The target is nucleoside 2-deoxyribosyltransferase from Lachnospiraceae.

Target sequence: MEKCFVIMPFEKNLDEVYHRLIKPTVEKKGYEVKRSDEIYGNQPIIEDITTEIRTANVLIADVTGKNPNVNYELGYAHALGKEVIIITQDINDIPFDYRHRRAIIYKTTDFDWKDKLEKALSRTLDVVMKK

Starting minibinder: NKKIEKLDKQIKKLEKQIEKKHGKFVIIIKIIFLLRKILKDADDDDKGIKKILRKLIKKLQKIVEKIFKKMFKLMYKANKARKEREEAEKQ

This is the structural model for those sequences.
Amino acid sequence: MEKCFVIMPFEKNLDEVYHRLIKPTVEKKGYEVKRSDEIYGNQPIIEDITTEIRTANVLIADVTGKNPNVNYELGYAHALGKEVIIITQDINDIPFDYRHRRAIIYKTTDFDWKDKLEKALSRTLDVVMKK
Amino acid sequence: NKKIEKLDKQIKKLEKQIEKKHGKFVIIIKIIFLLRKILKDADDDDKGIKKILRKLIKKLQKIVEKIFKKMFKLMYKANKARKEREEAEKQ
């Protein structure tokens, strides 16, 4: 089974985006999907994070808010040459070195944002799967 | 207030350490990118040079992983100190 690892800030407003939209969309494409909070027991384990990034077939990184941990995980994935789908609520949050990559912008203030994000992510995953 | 000042000093020290390691992290990633371009452009007849480039890229990726792990540990410590500072402010 193909693996997808999701890199995103651990914030309550983004937790809904993950569970209600990202995870179901990715699972429909036949991926096993994890986020770092699904690996941890009581404490974060860096070895598990590095293993998940290394073994993932595709990554999704939400760079909203320029969270430093997301940036470092994205840099590590880049160093490994991993396929990364960047999503964000603000285009200005995309790190300079990654602006040439596939990026999906979504705004939770739009009435239809869930539908738009689901469709964009699904289309991008189809392109990645054909590669 | 003395506790808050001590925590602020600790947080600034950790942030400085993280920034220094992040600088090295970014540089090595850029070197990996450059080596990948050289590898891609290398003539197939240069099988020896391609093998050396792949080996070097793998070594640099291991260094990036080591730095990433160190930054993560420092960020964990910084986040813990920030939480303690926030709790101290509630008094």

All structures here are computed, so read every effect on binding as a prediction, not a measurement.

## Variant 1

With I29L, F68W, K69H and Y76N, predicted binding drops sharply against the starting design, which remains the current lead. Leu29 on binder helix 1 and Trp68 on helix 2 keep their predecessors' partners. His69 trades lysine's salt bridge with target Glu47 for a hydrogen bond to Thr50, and Asn76 lets go of target Pro44. Either loss could matter, as could tryptophan's bulk.

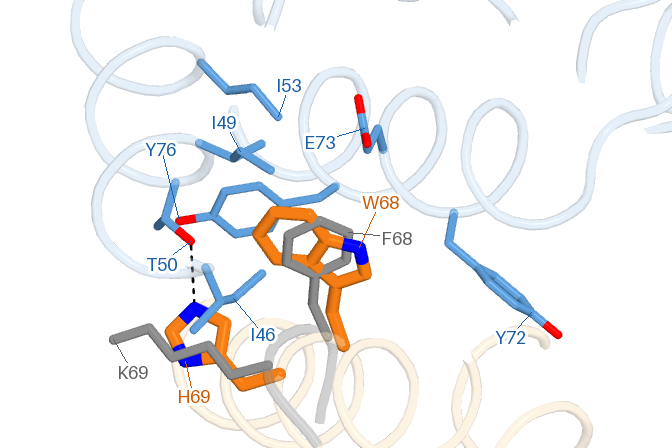
F68W and K69H near target Ile46, Thr50, Tyr72 and Tyr76, with old side chains gray, new ones orange and target residues blue. These views use one predicted model apiece and draw its polar contacts as dashes; the text follows the consensus of the predictions, so the two can differ.

## Variant 2

I'd call F33M with E65D a heavy loser for predicted binding. On helix 1, position 33 only grazes target His78 to begin with. On helix 2, the shorter Asp65 keeps glutamate's hydrogen bond to target Tyr76 but misses Thr50 and the Arg54 salt bridge. These contacts don't establish why the drop is so large.

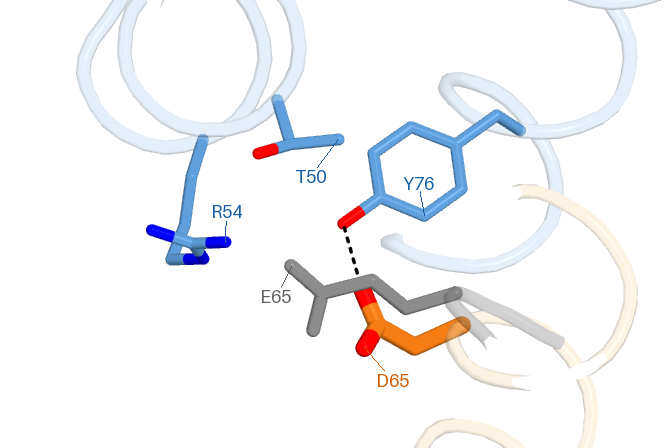
E65D beside target Thr50, Arg54 and Tyr76.

## Variant 3

The predicted effect of H22D and R36L, both on helix 1, is a reduction in binding. Asp22 still lies against target Tyr72. Binder Arg36 hydrogen-bonds to the target backbone at His78 and Ala79, which a leucine side chain cannot do, so that is a plausible cost.

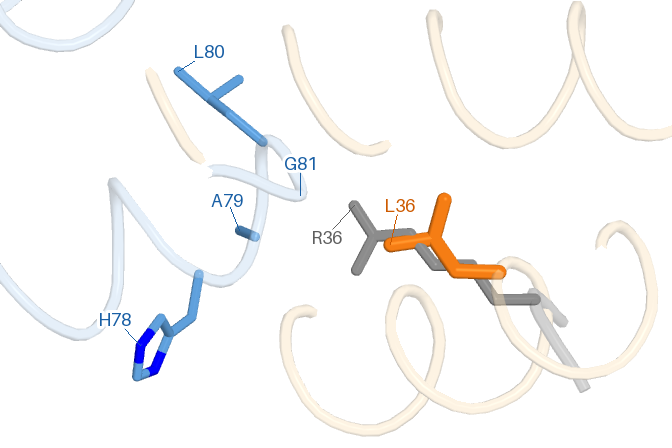
R36L near target His78, Ala79, Leu80 and Gly81.

## Variant 4

The short version for H22T, E65V, F68M and M71R: likely much worse binding. The model cannot place this binder reliably, so I can only reason from the old contacts. Valine cannot make Glu65's polar bonds, and the other substitutions all alter residues touching target Tyr72, including the broadly packed Phe68.

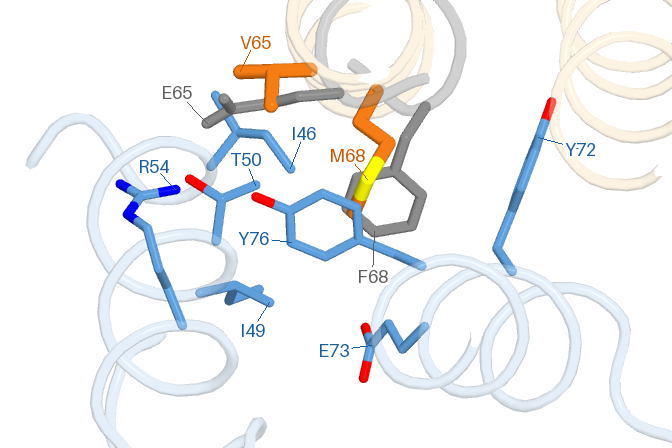
F68M and E65V with target Ile46, Thr50, Arg54, Tyr72 and Tyr76.

## Variant 5

Computed against the current lead, I29L, Q61S, K69R and F72L come out strongly negative for binding, with no trustworthy bound structure. On helix 2, serine may be too short for Gln61's hydrogen bond to the target's Ala79 backbone. Leucine also shrinks Phe72, which touches target Tyr40, Pro44, Ile46 and Ile49. No single cause can be separated out.

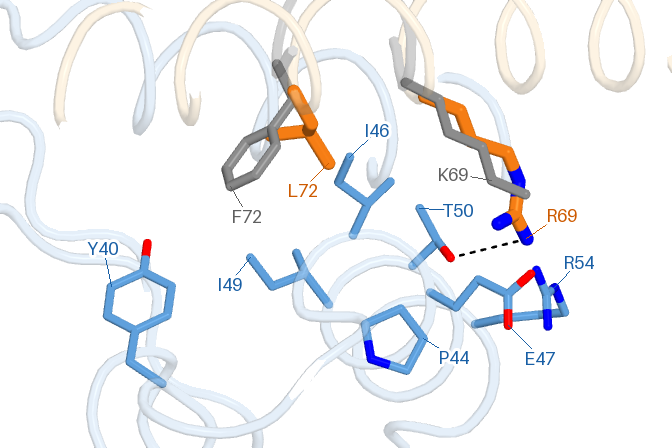
K69R and F72L with target Tyr40, Pro44, Ile46, Glu47 and Ile49.

## Variant 6

Relative to the current lead, M71W and F72Y make a far poorer predicted binder. On helix 2, Trp71 adds contact with target Pro68 and Asn69 and a hydrogen bond to target Tyr72, but binder Ile18 and Met75 lose that same ring. The binder's new Tyr72 gives up target Tyr40 and Pro44. The extra bulk may be displacing useful packing.

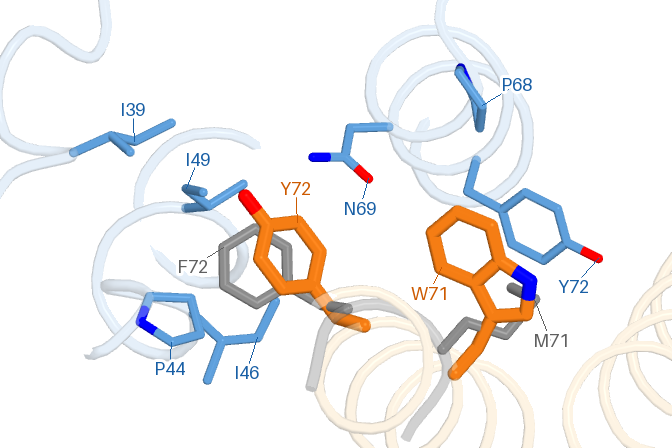
F72Y and M71W near target Pro44, Ile46, Pro68, Asn69 and Tyr72.

## Variant 7

What happens with F25L, E65L, F68M and K69M is that predicted binding falls steeply, and the docking becomes uncertain. The binder loses both aromatic rings that lie against target Tyr72 and Tyr76, plus the charges that pair with Arg54 and Glu47. Hydrophobicity alone is probably no substitute for that shape and charge.

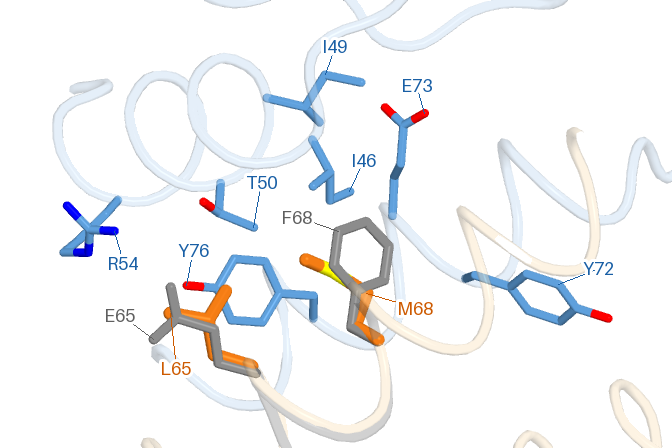
F68M and E65L, laid onto the earlier design's pose, with target Thr50, Arg54, Tyr72 and Tyr76.

## Variant 8

I'd call F25K with Y76W a big loser in the predictions, which find no convincing binding arrangement. Phe25 on helix 1 covers target Tyr72, Gly75 and Tyr76, and lysine would bring a charge into that largely nonpolar patch. The larger binder Trp76 might also fit badly by target Pro44.

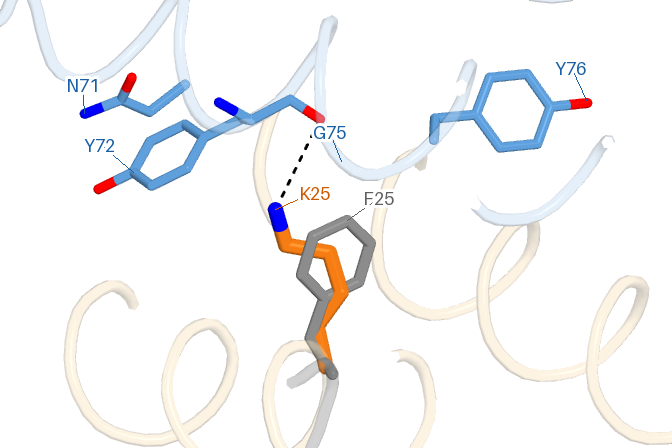
F25K with target Asn71, Tyr72, Gly75 and Tyr76.

## Variant 9

The expected effect of I18L and K30A on binding is neutral, and neither is kept. Both sit on helix 1. Leu18 touches target Tyr72 as its isomer does, and Ala30 gives up only lysine's glancing contact with target Asp97.

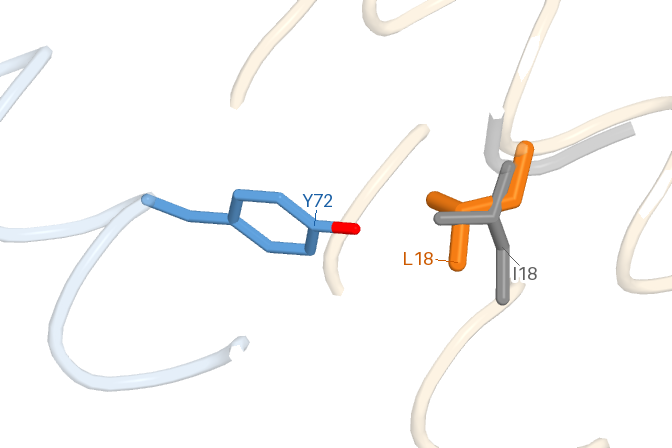
I18L beside target Tyr72.

## Variant 10

The short version for E65H and M75E: likely far weaker binding, with no dependable model of the complex. Histidine removes the negative charge facing target Arg54. Further along helix 2, glutamate puts a charge where Met75 rests on target Pro68 and Tyr72, which is plausibly costly.

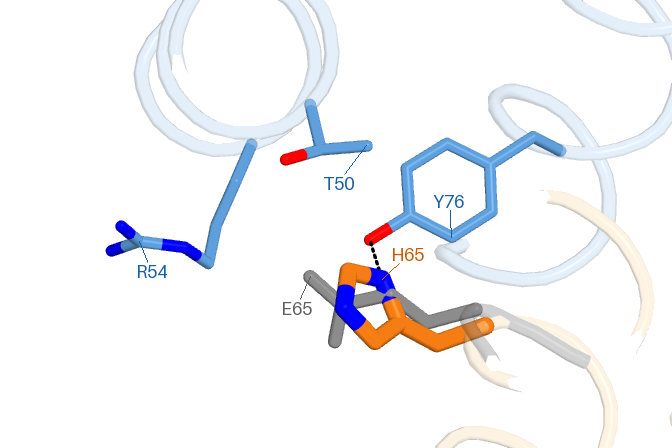
E65H with target Thr50, Arg54 and Tyr76.

## Variant 11

For R36F with E65D, the computed outcome is negative for binding. Phe36 leans on target Gly81 but cannot make arginine's backbone hydrogen bonds, while Asp65 again holds only target Tyr76. This echoes R36L in suggesting that arginine suits position 36, though neither variant tests it alone.

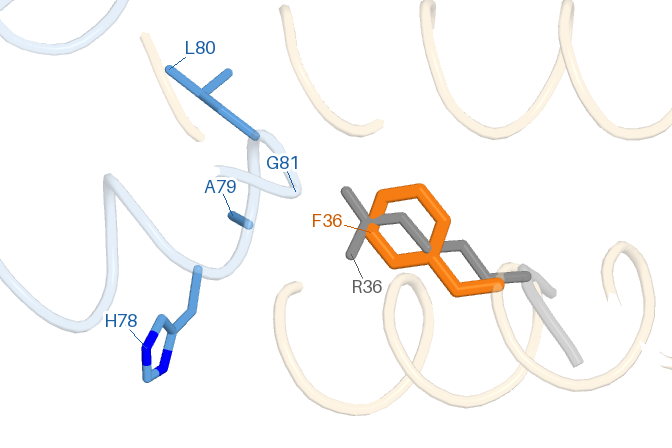
R36F near target His78, Ala79, Leu80 and Gly81.

## Variant 12

Relative to the current lead, F33L and E65R give a much poorer predicted binder, whose placement is unresolved. Binder Phe33 has little target contact to lose. I suspect the charge reversal, since Arg65 would face the target's positive Arg54.

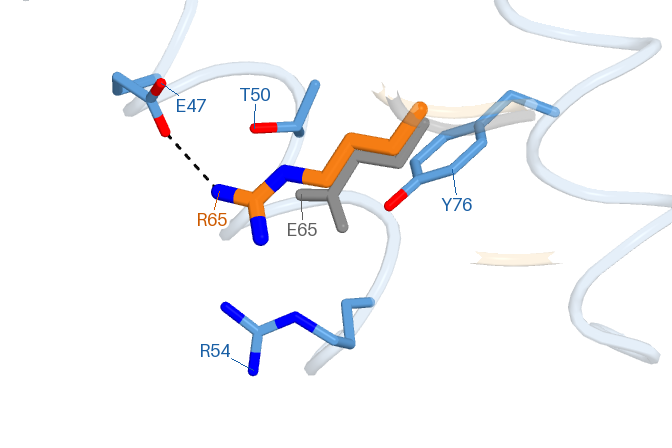
E65R with target Glu47, Thr50, Arg54 and Tyr76.

## Variant 13

What happens with I29V, K30R, M71I and M75L is that predicted binding goes up, and this becomes the current lead. On helix 1, Arg30 turns lysine's faint contact with target Asp97 into a salt bridge, and Val29 shifts from target Gly75 to His78 while keeping Ala79. On helix 2, Ile71 stays on target Tyr72, and Leu75 adds Asn69 to methionine's Pro68 and Tyr72.

Binder His22 also gains a hydrogen bond to target Tyr72, though Ile18 leaves it. The new charge pair and compact aliphatic packing are both reasonable explanations, but the four substitutions share the credit.

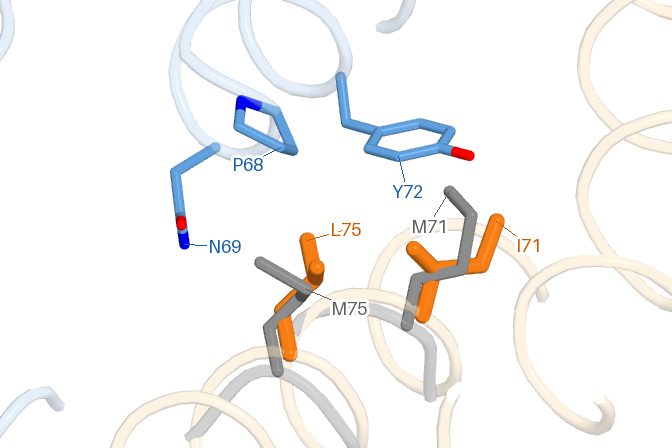
M75L and M71I beside target Pro68, Asn69 and Tyr72.

## Variant 14

I'd call F33M with F72M a predicted winner, and both carry into the current lead. Position 33 moves from target His78 to Tyr98. Binder Met72 keeps target Ile46, Asn69 and Glu73, dropping Ile49, while Val29 regains target Gly75 and Arg30 adds packing against Asp97. Flexible methionines may let the helices settle better. F33M also appears in the much weaker variant 2, so any benefit seems to depend on context.

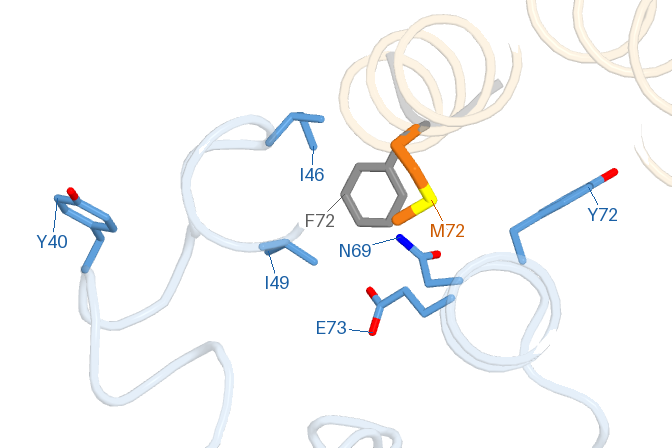
F72M near target Ile46, Ile49, Asn69 and Glu73.

## Variant 15

The modeled effect of I32V, I71F, M72Y and Y76E is a large reduction in binding. Binder Val32 and Phe71 keep target Ala79 and Tyr72, respectively, and Glu76 stays marginal. The binder's Tyr72 shifts toward target Ile45 and Ile49, leaving Asn69 and Glu73, and binder Asn79 loses its hydrogen bond to Asn69. As in variant 6, paired aromatics at 71 and 72 may be too bulky.

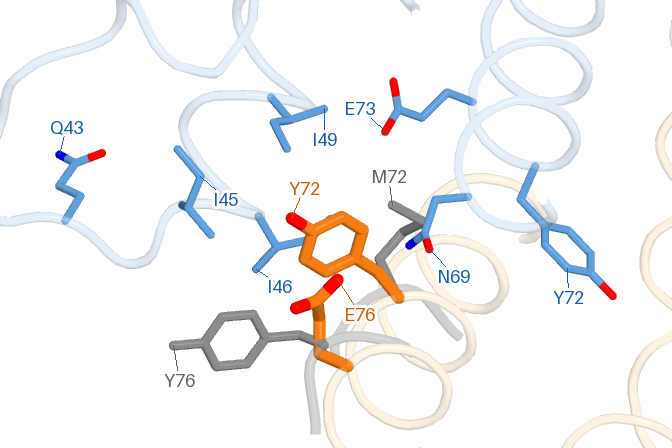
M72Y and Y76E near target Gln43, Ile45, Ile46, Ile49 and Asn69.

## Variant 16

The short version for H22D and E65D: likely no change in binding, so the current lead stands. Asp22 preserves histidine's packing and hydrogen bond with target Tyr72. Asp65 reaches target Arg54 this time and hydrogen-bonds to Tyr76, while binder Phe68 picks up the Thr50 contact it drops.

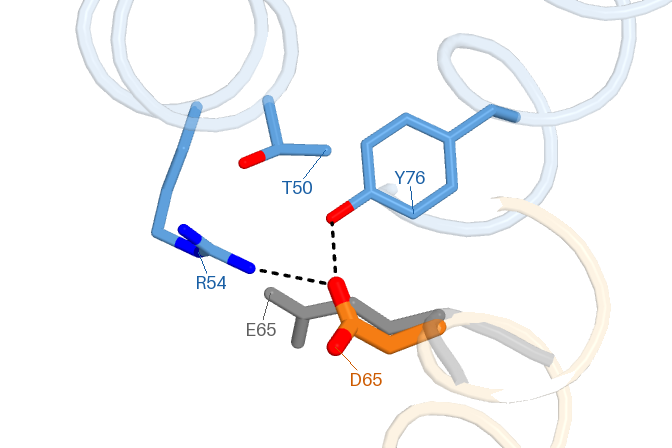
E65D with target Thr50, Arg54 and Tyr76.

## Variant 17

Computed against the current lead, E65D with E89A is flat for binding and is not adopted. Position 89, near the end of helix 2, has no lasting target contact either way, making this nearly a test of Asp65 alone. It keeps target Tyr76 but loses the Arg54 salt bridge, so that bridge appears dispensable in this background.

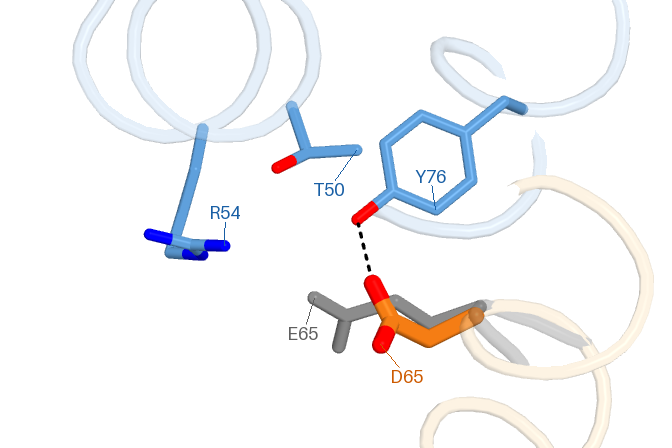
E65D next to target Thr50, Arg54 and Tyr76.

## Variant 18

Relative to the current lead, V29A and L75I make a poorer predicted binder. Ala29 merely brushes target Ala79, where valine covers Gly75, Ala79 and Tyr98, and binder Met33 loses Tyr98 too. Ile75 misses target Asn69, and binder Asn79's hydrogen bond there disappears. Alanine looks too small, and isoleucine may branch in an awkward place.

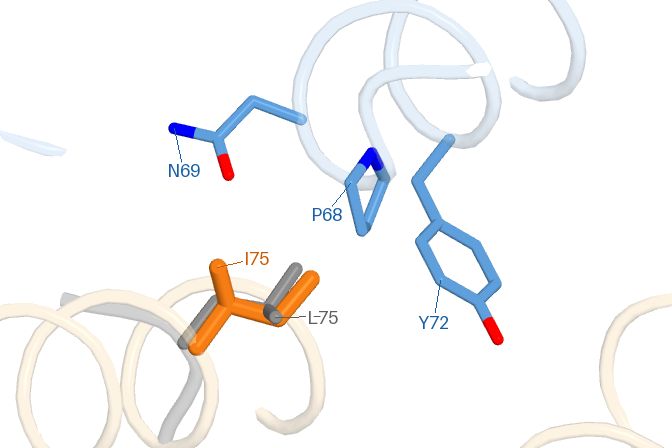
L75I beside target Pro68, Asn69 and Tyr72.

## Variant 19

With R30L, F68H, K69R and K83R, predicted binding goes down a long way. Leu30 forfeits the salt bridge to target Asp97. Arg69 hydrogen-bonds to target Thr51 but abandons Glu47 and approaches the like-charged Arg54. His68 keeps phenylalanine's partners and adds a hydrogen bond to target Thr50, though with a more polar ring, while position 83 stays off the interface. The disrupted charge pairs are my main suspects.

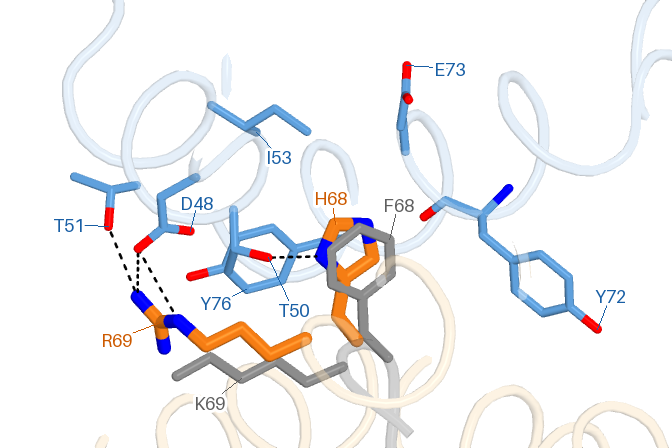
F68H and K69R near target Thr50, Thr51, Tyr72, Glu73 and Tyr76.

## What the target wants

The best design is variant 14, carrying I29V, K30R, F33M, M71I, F72M and M75L. It is predicted to bind far better than the start, with a confidently modeled interface.

Final sequence: NKKIEKLDKQIKKLEKQIEKKHGKFVIIVRIIMLLRKILKDADDDDKGIKKILRKLIKKLQKIVEKIFKKIMKLLYKANKARKEREEAEKQ

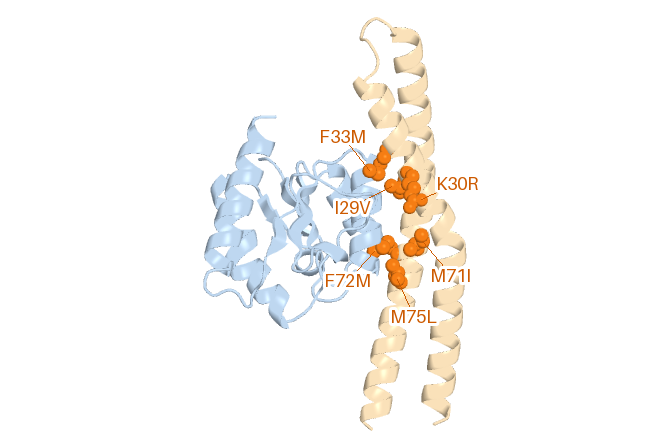
The final complex, with the target pale blue, the binder pale orange and side chains that differ from the start as orange spheres.

The predictions favor a hydrophobic center, with binder Phe25 and Phe68 around target Tyr72, and Phe68 also against Tyr76. Medium-sized nonpolar side chains complete it: Val29 and Met33 toward target Tyr98, Ile32 on Ala79, and Ile71, Met72 and Leu75 along the surface formed by target Ile46, Pro68, Asn69 and Tyr72.

Around that center, they favor binder Arg30 opposite target Asp97, Lys69 opposite Glu47, and an acid at 65, where glutamate or aspartate serves in the final background. Binder Gln61 and Asn79 supply hydrogen bonds, as does histidine or aspartate at 22. Arg36 looks worth keeping, although its final contact is packing against target Gly81.

The models argue against paired aromatics at binder positions 71 and 72, charges at 25 or 75, alanine at 29, replacing Phe68, and positive charge near target Arg54. These preferences come from combined substitutions, so each is an inference.